Editing a minibinder against an IclR-type helix-turn-helix protein

The target is a bacterial protein containing an IclR-type helix-turn-helix domain, and the sequence shown may be just one domain of it.

Target sequence: MKTTYRRIEAVSKAIQILEFLATQKELATGPEIGRAVDIALGTVMCHLVTLEEAGFVQQVGGAYRLGMKLAIFWARVKSNLEGEIARKRQDLESISITRSN

The binder is an 83-residue helical miniprotein.

Starting sequence: SFREEMNEYFEGLNEDEREAVFAMMLRNTYLEIATLKKSGGEKAKREIREMISEVREFVEENGGNESLEERFEEFLEEVKEVI

Predicted starting complex, target first:
């Protein structure tokens, strides 16, 4: 089955970089990232500049790690869910009898 | 410094966002510690102790925040396995 939409390779590689960094136990250099996602060093550095400007990646001493953007995304989802739970608990308490143990 | 960087991130964030950002900063600090550990030596050991101390000071400055304290304790357990 053919599709009218094509995958954008540059976006796929940016995602692969983020996935790679999420699994690392140490800081990763540009060359290490390039080898991991199979793109030339010059190209990976362009991706890293873009990702860093957006807050997805941070550079420390010539090496890279995930930035704060993904943590903030997750926290916003969690905060919305916790707000819904708090509303439900408040509603339940409004019809409940509080008891001490 | 750790404290200055965290304070900048915390500006404008709600409590959940602060916890998530703190957790990621702890992971990032762990990555730096693991990288430093490979080089070894007394300079690396001193830098690692200073990094842990800076995190501890930030948590103490935010005293009473159980979420940050819990994540700091988990961070210490993970760091202990590397050093």
């Amino acid at each position: 089955m053919k599709t009218t939409y094509r995958r954008i390779e540059a976006v796929s590689k940016a995602i692969q970089i983020l996935e790679f960094l999420a699994t690392q136990k140490e800081l990763a250099t540009g060359p290490e990232i390039g080898r991991a996602v199979d793109i030339a060093l010059g190209t990976v550095m362009c991706h890293l500049v873009t990702l860093e400007e957006a807050g997805f990646v941070q550079q420390v001493g010539g090496a890279y790690r995930l930035g704060m953007k993904l943590a903030i995304f997750w926290a916003r989802v969690k905060s919305n869910l916790e707000g819904e739970i708090a509303r439900k608990r408040q509603d339940l308490e409004s019809i409940s009898i509080t008891r001490s143990n | 410094s750790f404290r200055e960087e965290m304070n900048e991130y915390f500006e404008g964030l709600n409590e959940d966002e602060r916890e998530a950002v703190f957790a990621m900063m702890l992971r990032n600090t762990y990555l730096e510690i693991a990288t430093l550990k490979k080089s070894g030596g007394e300079k690396a050991k001193r830098e690692i102790r200073e990094m842990i101390s800076e995190v501890r000071e930030f948590v103490e400055e935010n005293g009473g925040n159980e979420s940050l304290e819990e994540r700091f304790e988990e961070f210490l357990e993970e760091v202990k396995e590397v050093i």

The site on the target includes a helical face (M68, A71, I72, W74, A75, R76, K78, S79 and E82), strand residues Q58, V60, R65 and L66, and a loop from Q24 to L27.

All structures and binding effects described here are computed, and none is measured. Each variant is made from, and compared with, the template, meaning the best design so far. The first template is the starting design, which the prediction cannot place reliably on the target. Edit positions always refer to the binder.

1. Q: What happens with E to M at position 17, V to W at position 21 and K to V at position 38? A: The variant comes out behind in the prediction. All three edits lie in the binder's second helix, where they remove two charges and add a bulky ring. Neither design has a dependable pose, so contacts cannot explain the loss.

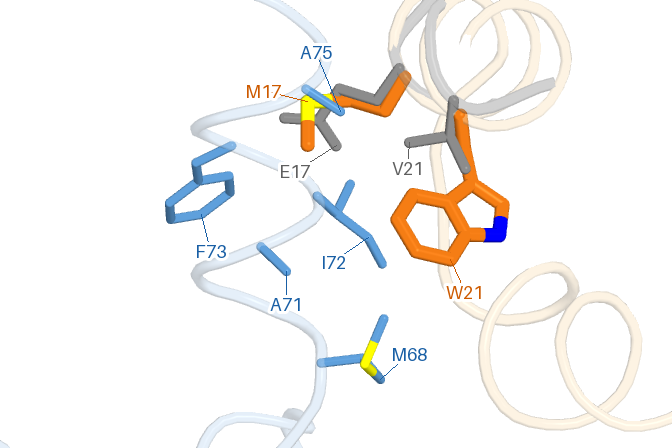
V to W at position 21 and E to M at position 17 near target M68, A71, I72 and A75, with the old binder overlaid on the new pose; old side chains are gray, new ones orange and target residues blue. Dashes in these pictures mark polar contacts in a single prediction; the text follows the consensus of the predictions, so the two can differ.

2. Q: What about A to F at position 20 with K to G at position 38? A: The pair is predicted to be deleterious, and the template stays. Glycine tends to destabilize helices and may do so in the second helix here, but with the binder's placement unsettled, neither edit can be blamed.

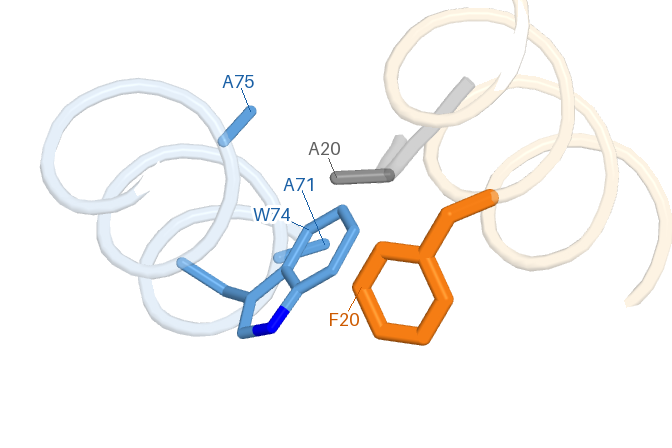
A to F at position 20, with target A71, W74 and A75.

3. Q: How do E to D at position 17 and R to H at position 27 fare? A: This variant is expected to be a weaker binder. Both edits shorten second-helix side chains, and histidine gives up most of arginine's positive charge. There is still no reliable complex in which to trace the effect.

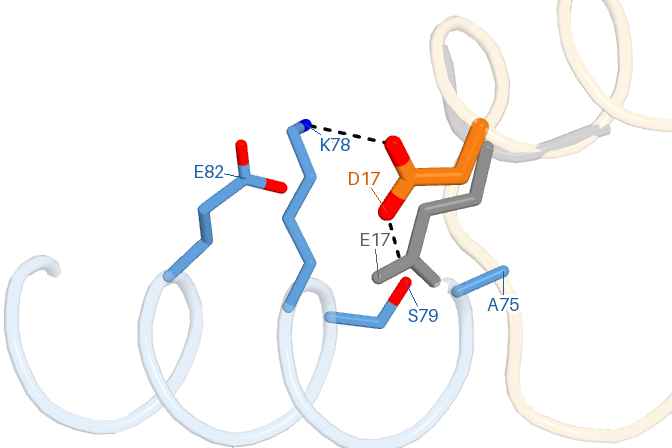
E to D at position 17 near target A75, K78, S79 and E82, with the old binder overlaid on the new pose.

4. Q: What follows from E to D at position 17, L to M at position 31 and K to Q at position 38? A: The set is predicted to be deleterious. These are fairly mild changes along the second helix: a shorter acid, a more flexible hydrophobic group and a neutral amide. The pose remains uncertain, and so does the cause.

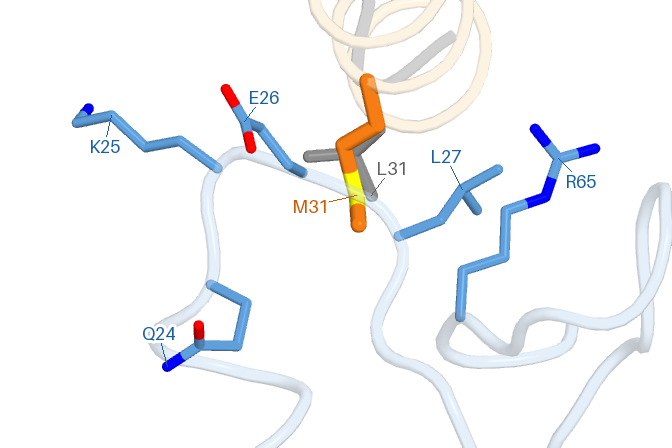
L to M at position 31, with target residues Q24 to L27 and R65.

5. Q: What is the effect of E to F at position 17, L to M at position 31 and A to R at position 34? A: The prediction puts this variant behind. The second helix trades an acid for an aromatic ring and gains a long basic side chain, without settling into a trustworthy position on the target.

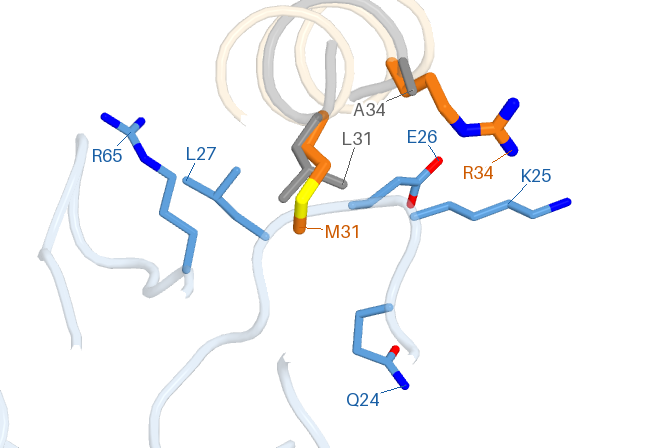
L to M at position 31 and A to R at position 34, with target residues Q24 to L27 and R65.

6. Q: How does the binder respond to E to H at position 17, T to S at position 35 and K to R at position 38? A: Weaker binding is expected, so the template is unchanged. The second helix loses a negative charge and a methyl group while keeping a base at position 38. No contacts are certain enough to separate these effects.

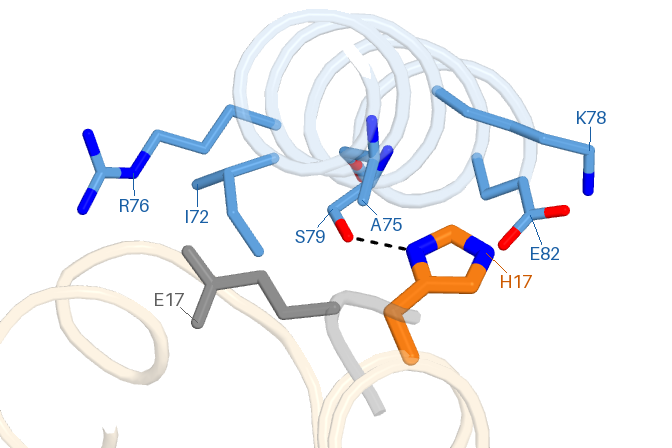
E to H at position 17, with target A75, R76, K78 and S79.

7. Q: What about D to S at position 16 with I to L at position 83? A: The pair is predicted to be neutral and is not kept. One edit removes an acid early in the second helix, and the other exchanges similar side chains at the binder's tail. The binder still lacks a clear placement.

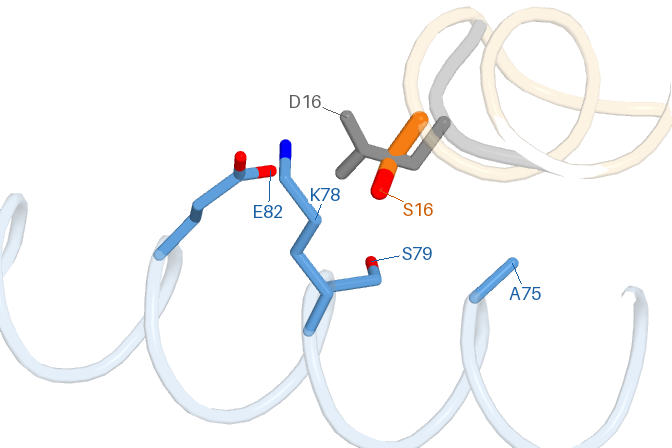
D to S at position 16, with target A75, K78, S79 and E82.

8. Q: What happens with Y to M at position 9, E to K at position 17 and N to Q at position 28? A: The variant comes out behind in the prediction. It removes a ring from the first helix, and reverses a charge and lengthens an amide in the second. Without a reliable pose, the reason stays open.

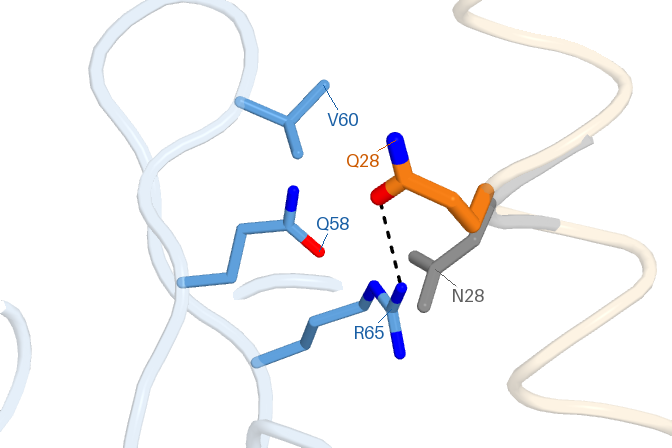
N to Q at position 28 near target Q58, V60 and R65, with the old binder overlaid on the new pose.

9. Q: How do A to D at position 20, A to P at position 23 and M to F at position 24 fare? A: Together they are predicted to be beneficial, and the variant becomes the template. A well-defined pose now appears. In the binder's second helix, F24 rests against target M68, A71 and W74, while D20 lies against target W74 and K78 and forms a salt bridge with that lysine. Binder P23 has no consistent contact. An aromatic ring on a hydrophobic patch, next to a matched charge pair, plausibly anchors the helix, though the three edits share the credit.

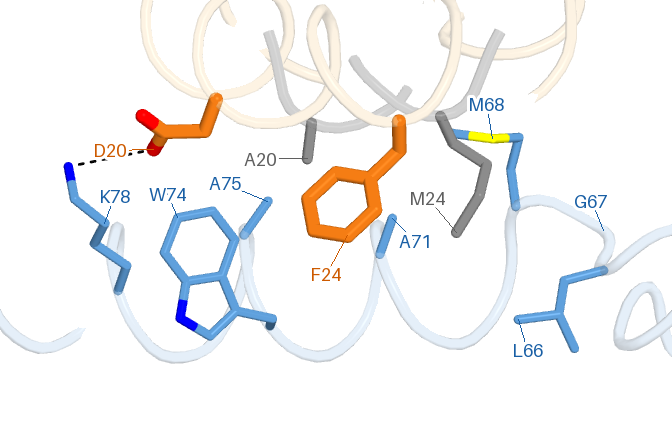
A to D at position 20 and M to F at position 24, with target M68, A71, W74 and K78.

10. Q: What does Y to T at position 9 do? A: This variant is expected to be a stronger binder and is carried forward. In the binder's first helix, both tyrosine and threonine sit against target M68 and I72. The gain belongs to this single edit, but the unchanged partners do not explain it. A compact side chain may simply fit more comfortably beside the hydrophobic patch.

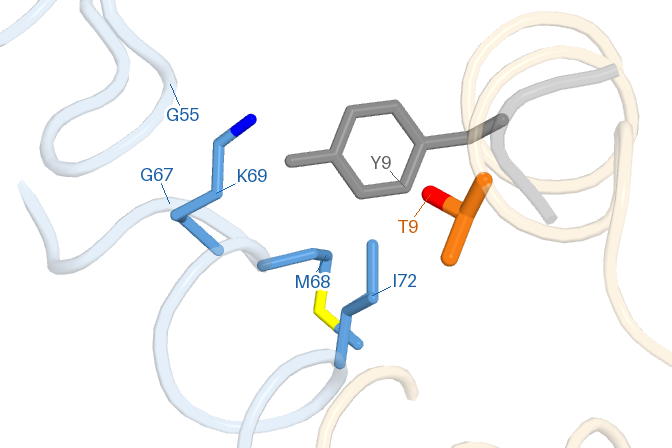
Y to T at position 9, with target M68, K69 and I72.

11. Q: What follows from T to E at position 29 and K to R at position 38? A: The variant comes out ahead in the prediction, and both second-helix edits are kept. Binder position 29 only grazes target R65, before and after. Binder R38 lies against target E26 and forms a salt bridge with it, as the lysine did. An acid near R65 or arginine's broader charged group could help, but the contacts show no clear cause.

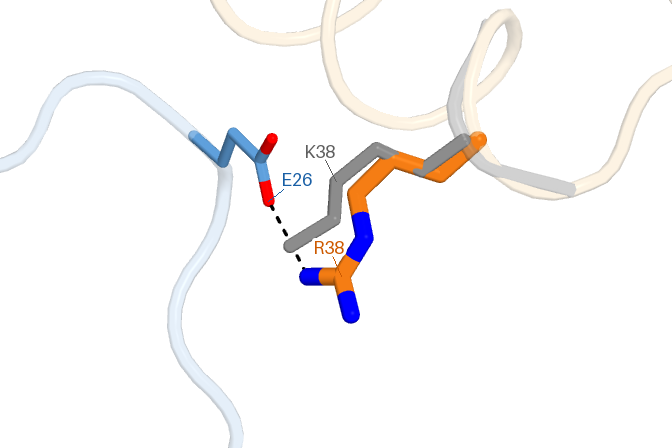
K to R at position 38, with target E26.

12. Q: What is the effect of R to Q at position 27 and E to M at position 32? A: The pair is predicted to be deleterious and is dropped. Binder R27 donates a hydrogen bond to the backbone of target Q24, which the shorter glutamine loses. Methionine at position 32 keeps the contact with target V60 and adds target L27, but cannot retain glutamate's salt bridge to target R65. Elsewhere, binder E29 takes up a salt bridge with R65, and binder T35 stops resting on target L27. The new contacts apparently do not make up for the lost ones.

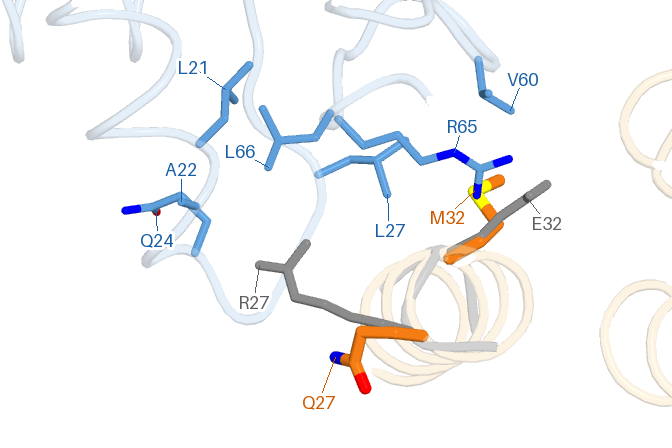
R to Q at position 27 and E to M at position 32, with target Q24, L27, V60 and R65.

13. Q: What happens with D to S at position 16 and L to Y at position 68? A: Stronger binding is expected, and this variant becomes the template. Binder D16 sits close to the like charge of target E82, whereas serine is uncharged and only brushes it. Binder N14 also gains a hydrogen bond to target S79. Binder position 68, in the fourth helix, has no lasting target contact either way. Relief of repulsion is a reasonable inference, although the edit is not isolated. The same serine is part of neutral variant 7, where there is no settled pose in which it might help.

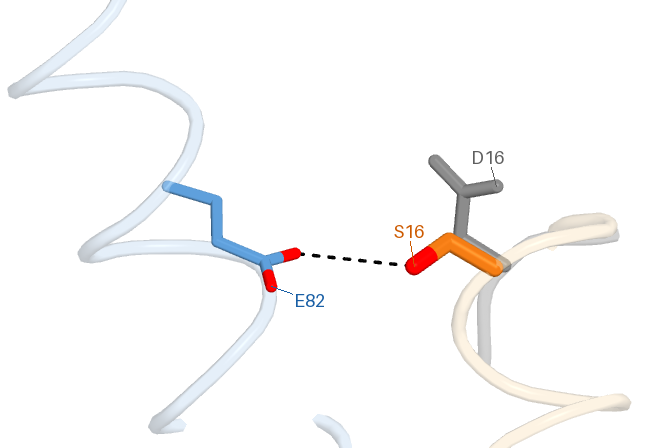
D to S at position 16, with target E82.

14. Q: How do M to I at position 51 and S to E at position 53 fare? A: They are predicted to be neutral, and the template stays. Both lie in the binder's third helix and make no regular contact with the target before or after, which is consistent with the lack of effect.

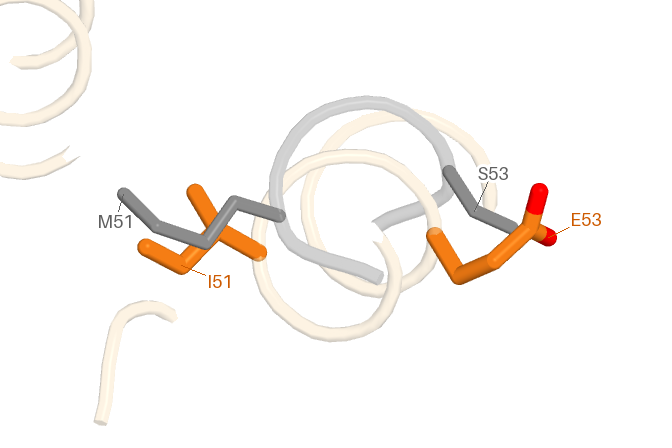
M to I at position 51 and S to E at position 53, with no target residue near enough to draw.

15. Q: What about G to Q at position 12, V to I at position 21 and E to R at position 32? A: The prediction places this variant behind the template. Binder G12, in the loop between the first two helices, makes a backbone hydrogen bond to target R76, but glutamine only skims target I72 and R76. Isoleucine at position 21 keeps valine's contacts with target M68 and A71 and loses I72. Arginine at position 32 still meets target V60, but replaces the acid that pairs with target R65 with a like charge. Any of these losses could contribute.

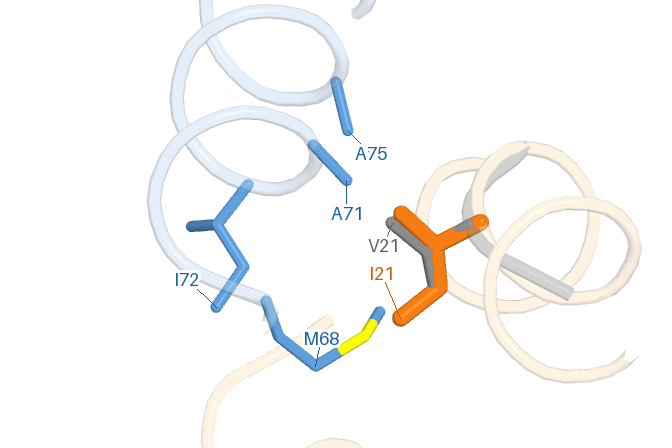
V to I at position 21, with target M68, A71, I72 and A75.

16. Q: What follows from V to P at position 21 and L to D at position 31? A: The variant is expected to be a much weaker binder and is discarded. In the template, binder V21 nestles against target M68, A71 and I72, and binder L31 lies along target K25 and E26. After the edits, no reliable pose remains. Proline may distort the second helix at the hydrophobic patch, while aspartate removes nonpolar surface and could repel target E26.

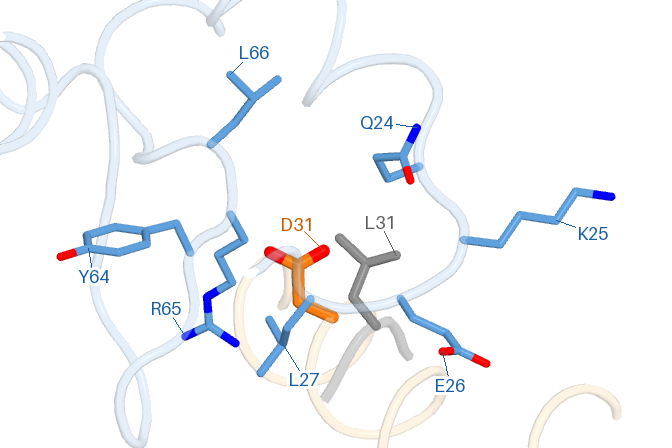
L to D at position 31 near target K25, E26 and L27, with the variant overlaid on the earlier design's pose.

17. Q: How does the binder respond to N to D at position 14, L to E at position 31 and E to Q at position 32? A: The set is predicted to be strongly deleterious and is not kept. Binder loop position 14 loses its hydrogen bond to target S79. Position 31 leaves target K25 and E26 and only grazes R65, while position 32 keeps target V60 but loses the R65 salt bridge. Binder R27 and N28 also lose their hydrogen bonds to the backbones of target Q24 and L66, respectively, which suggests that the helix shifts. Binder L13 gains contact with target I72 and binder D20 escapes the like charge of target E82, but neither seems to compensate.

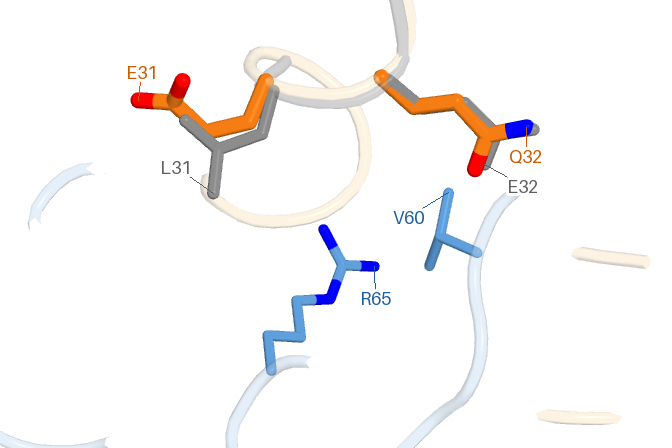
L to E at position 31 and E to Q at position 32 near target V60 and R65, with the old binder overlaid on the new pose.

18. Q: What is the effect of M to A at position 6, E to Q at position 15 and S to K at position 39? A: This variant comes out ahead in the prediction and becomes the template. Position 6 is in the first helix and the others are in the second, and none holds a contact with the target before or after. Binder L13, however, now settles against target I72. The benefit may be indirect, through a small adjustment of that loop or a more positive overall charge.

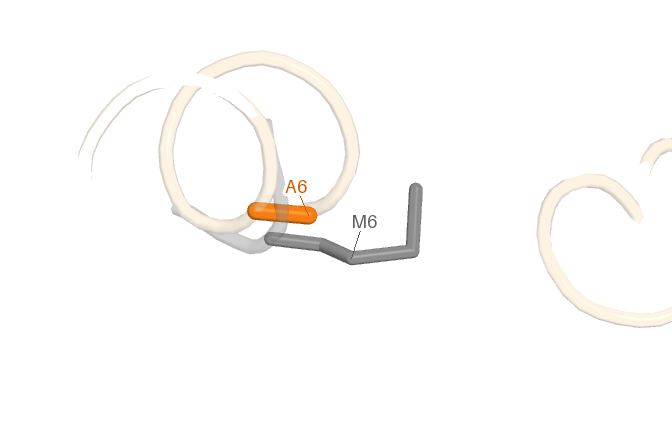
M to A at position 6, with no target residue near enough to draw.

19. Q: What happens with E to R at position 11, E to D at position 17 and E to D at position 29? A: The variant falls far behind in the prediction, and the template stays. Before the edits, binder E17 lies against target A75 and S79 and forms a hydrogen bond with S79, while binder E11 and E29 lightly touch target R76 and R65, respectively. Afterwards the binder has no dependable placement. Aspartate may be too short to do the work of E17, and arginine at loop position 11 could repel target R76, but the edits are not tested separately.

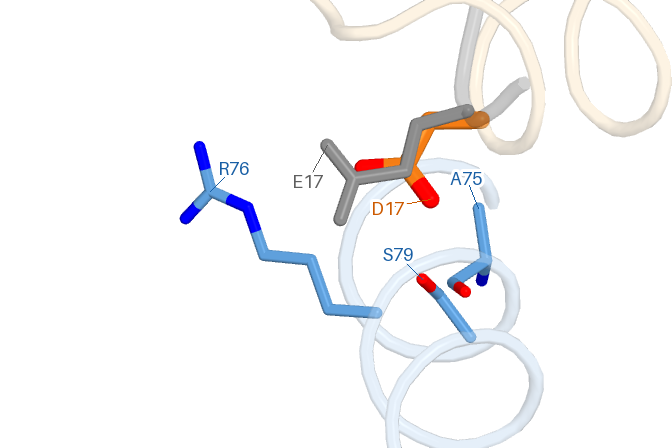
E to D at position 17, with target A75, R76 and S79.

The best design overall is variant 18, which accumulates the edits of variants 9, 10, 11, 13 and 18. It is expected to be a much stronger binder than the starting design, and its modelled interface is well defined.

Final sequence: SFREEANETFEGLNQSEREDVFPFMLRNEYLEIATLKRKGGEKAKREIREMISEVREFVEENGGNESYEERFEEFLEEVKEVI

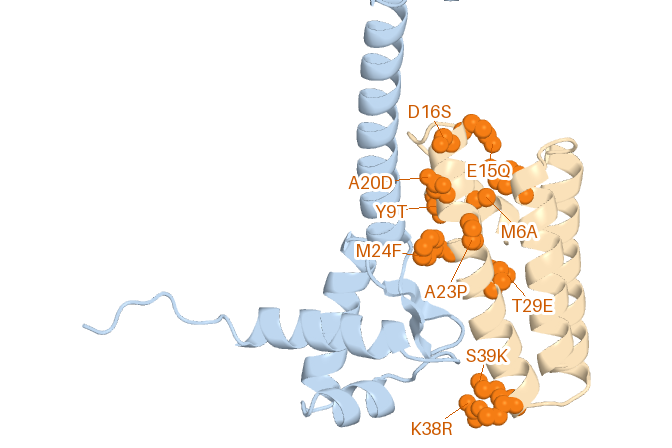
The whole final complex, with the target in pale blue, the binder in pale orange and side chains that differ from the start as orange spheres.

What does this target want from a binder? The predictions favor a long helix that covers the hydrophobic patch of target M68, A71, I72 and W74. The binder does this with an aromatic F24, a compact V21 and M25, supported by T9 and L13. Only the preference for threonine over tyrosine at position 9 rests on a single edit, so the other preferences are inferred from combinations and contacts.

Around the patch, the predictions favor matched charges: binder D20 with target K78, binder E5 and E32 with target R65, and binder R38 with target E26. Hydrogen bonds fill out the modelled interface. Binder N14 and E17 bond to target S79, binder E5 to target Q58, and binder R27, N28 and T35 to the backbones of target Q24, L66 and L27, respectively. A nonpolar leucine at binder position 31 suits the stretch along target K25 and E26.

The predictions argue against proline at binder position 21, an acid at position 31 and removal of the acid at position 32. Every variant that replaces binder E17 also comes out behind, though always with other edits. An uncharged residue appears preferable at binder position 16, beside target E82, while binder D20 remains near that same acid, a possible cost of its salt bridge to target K78.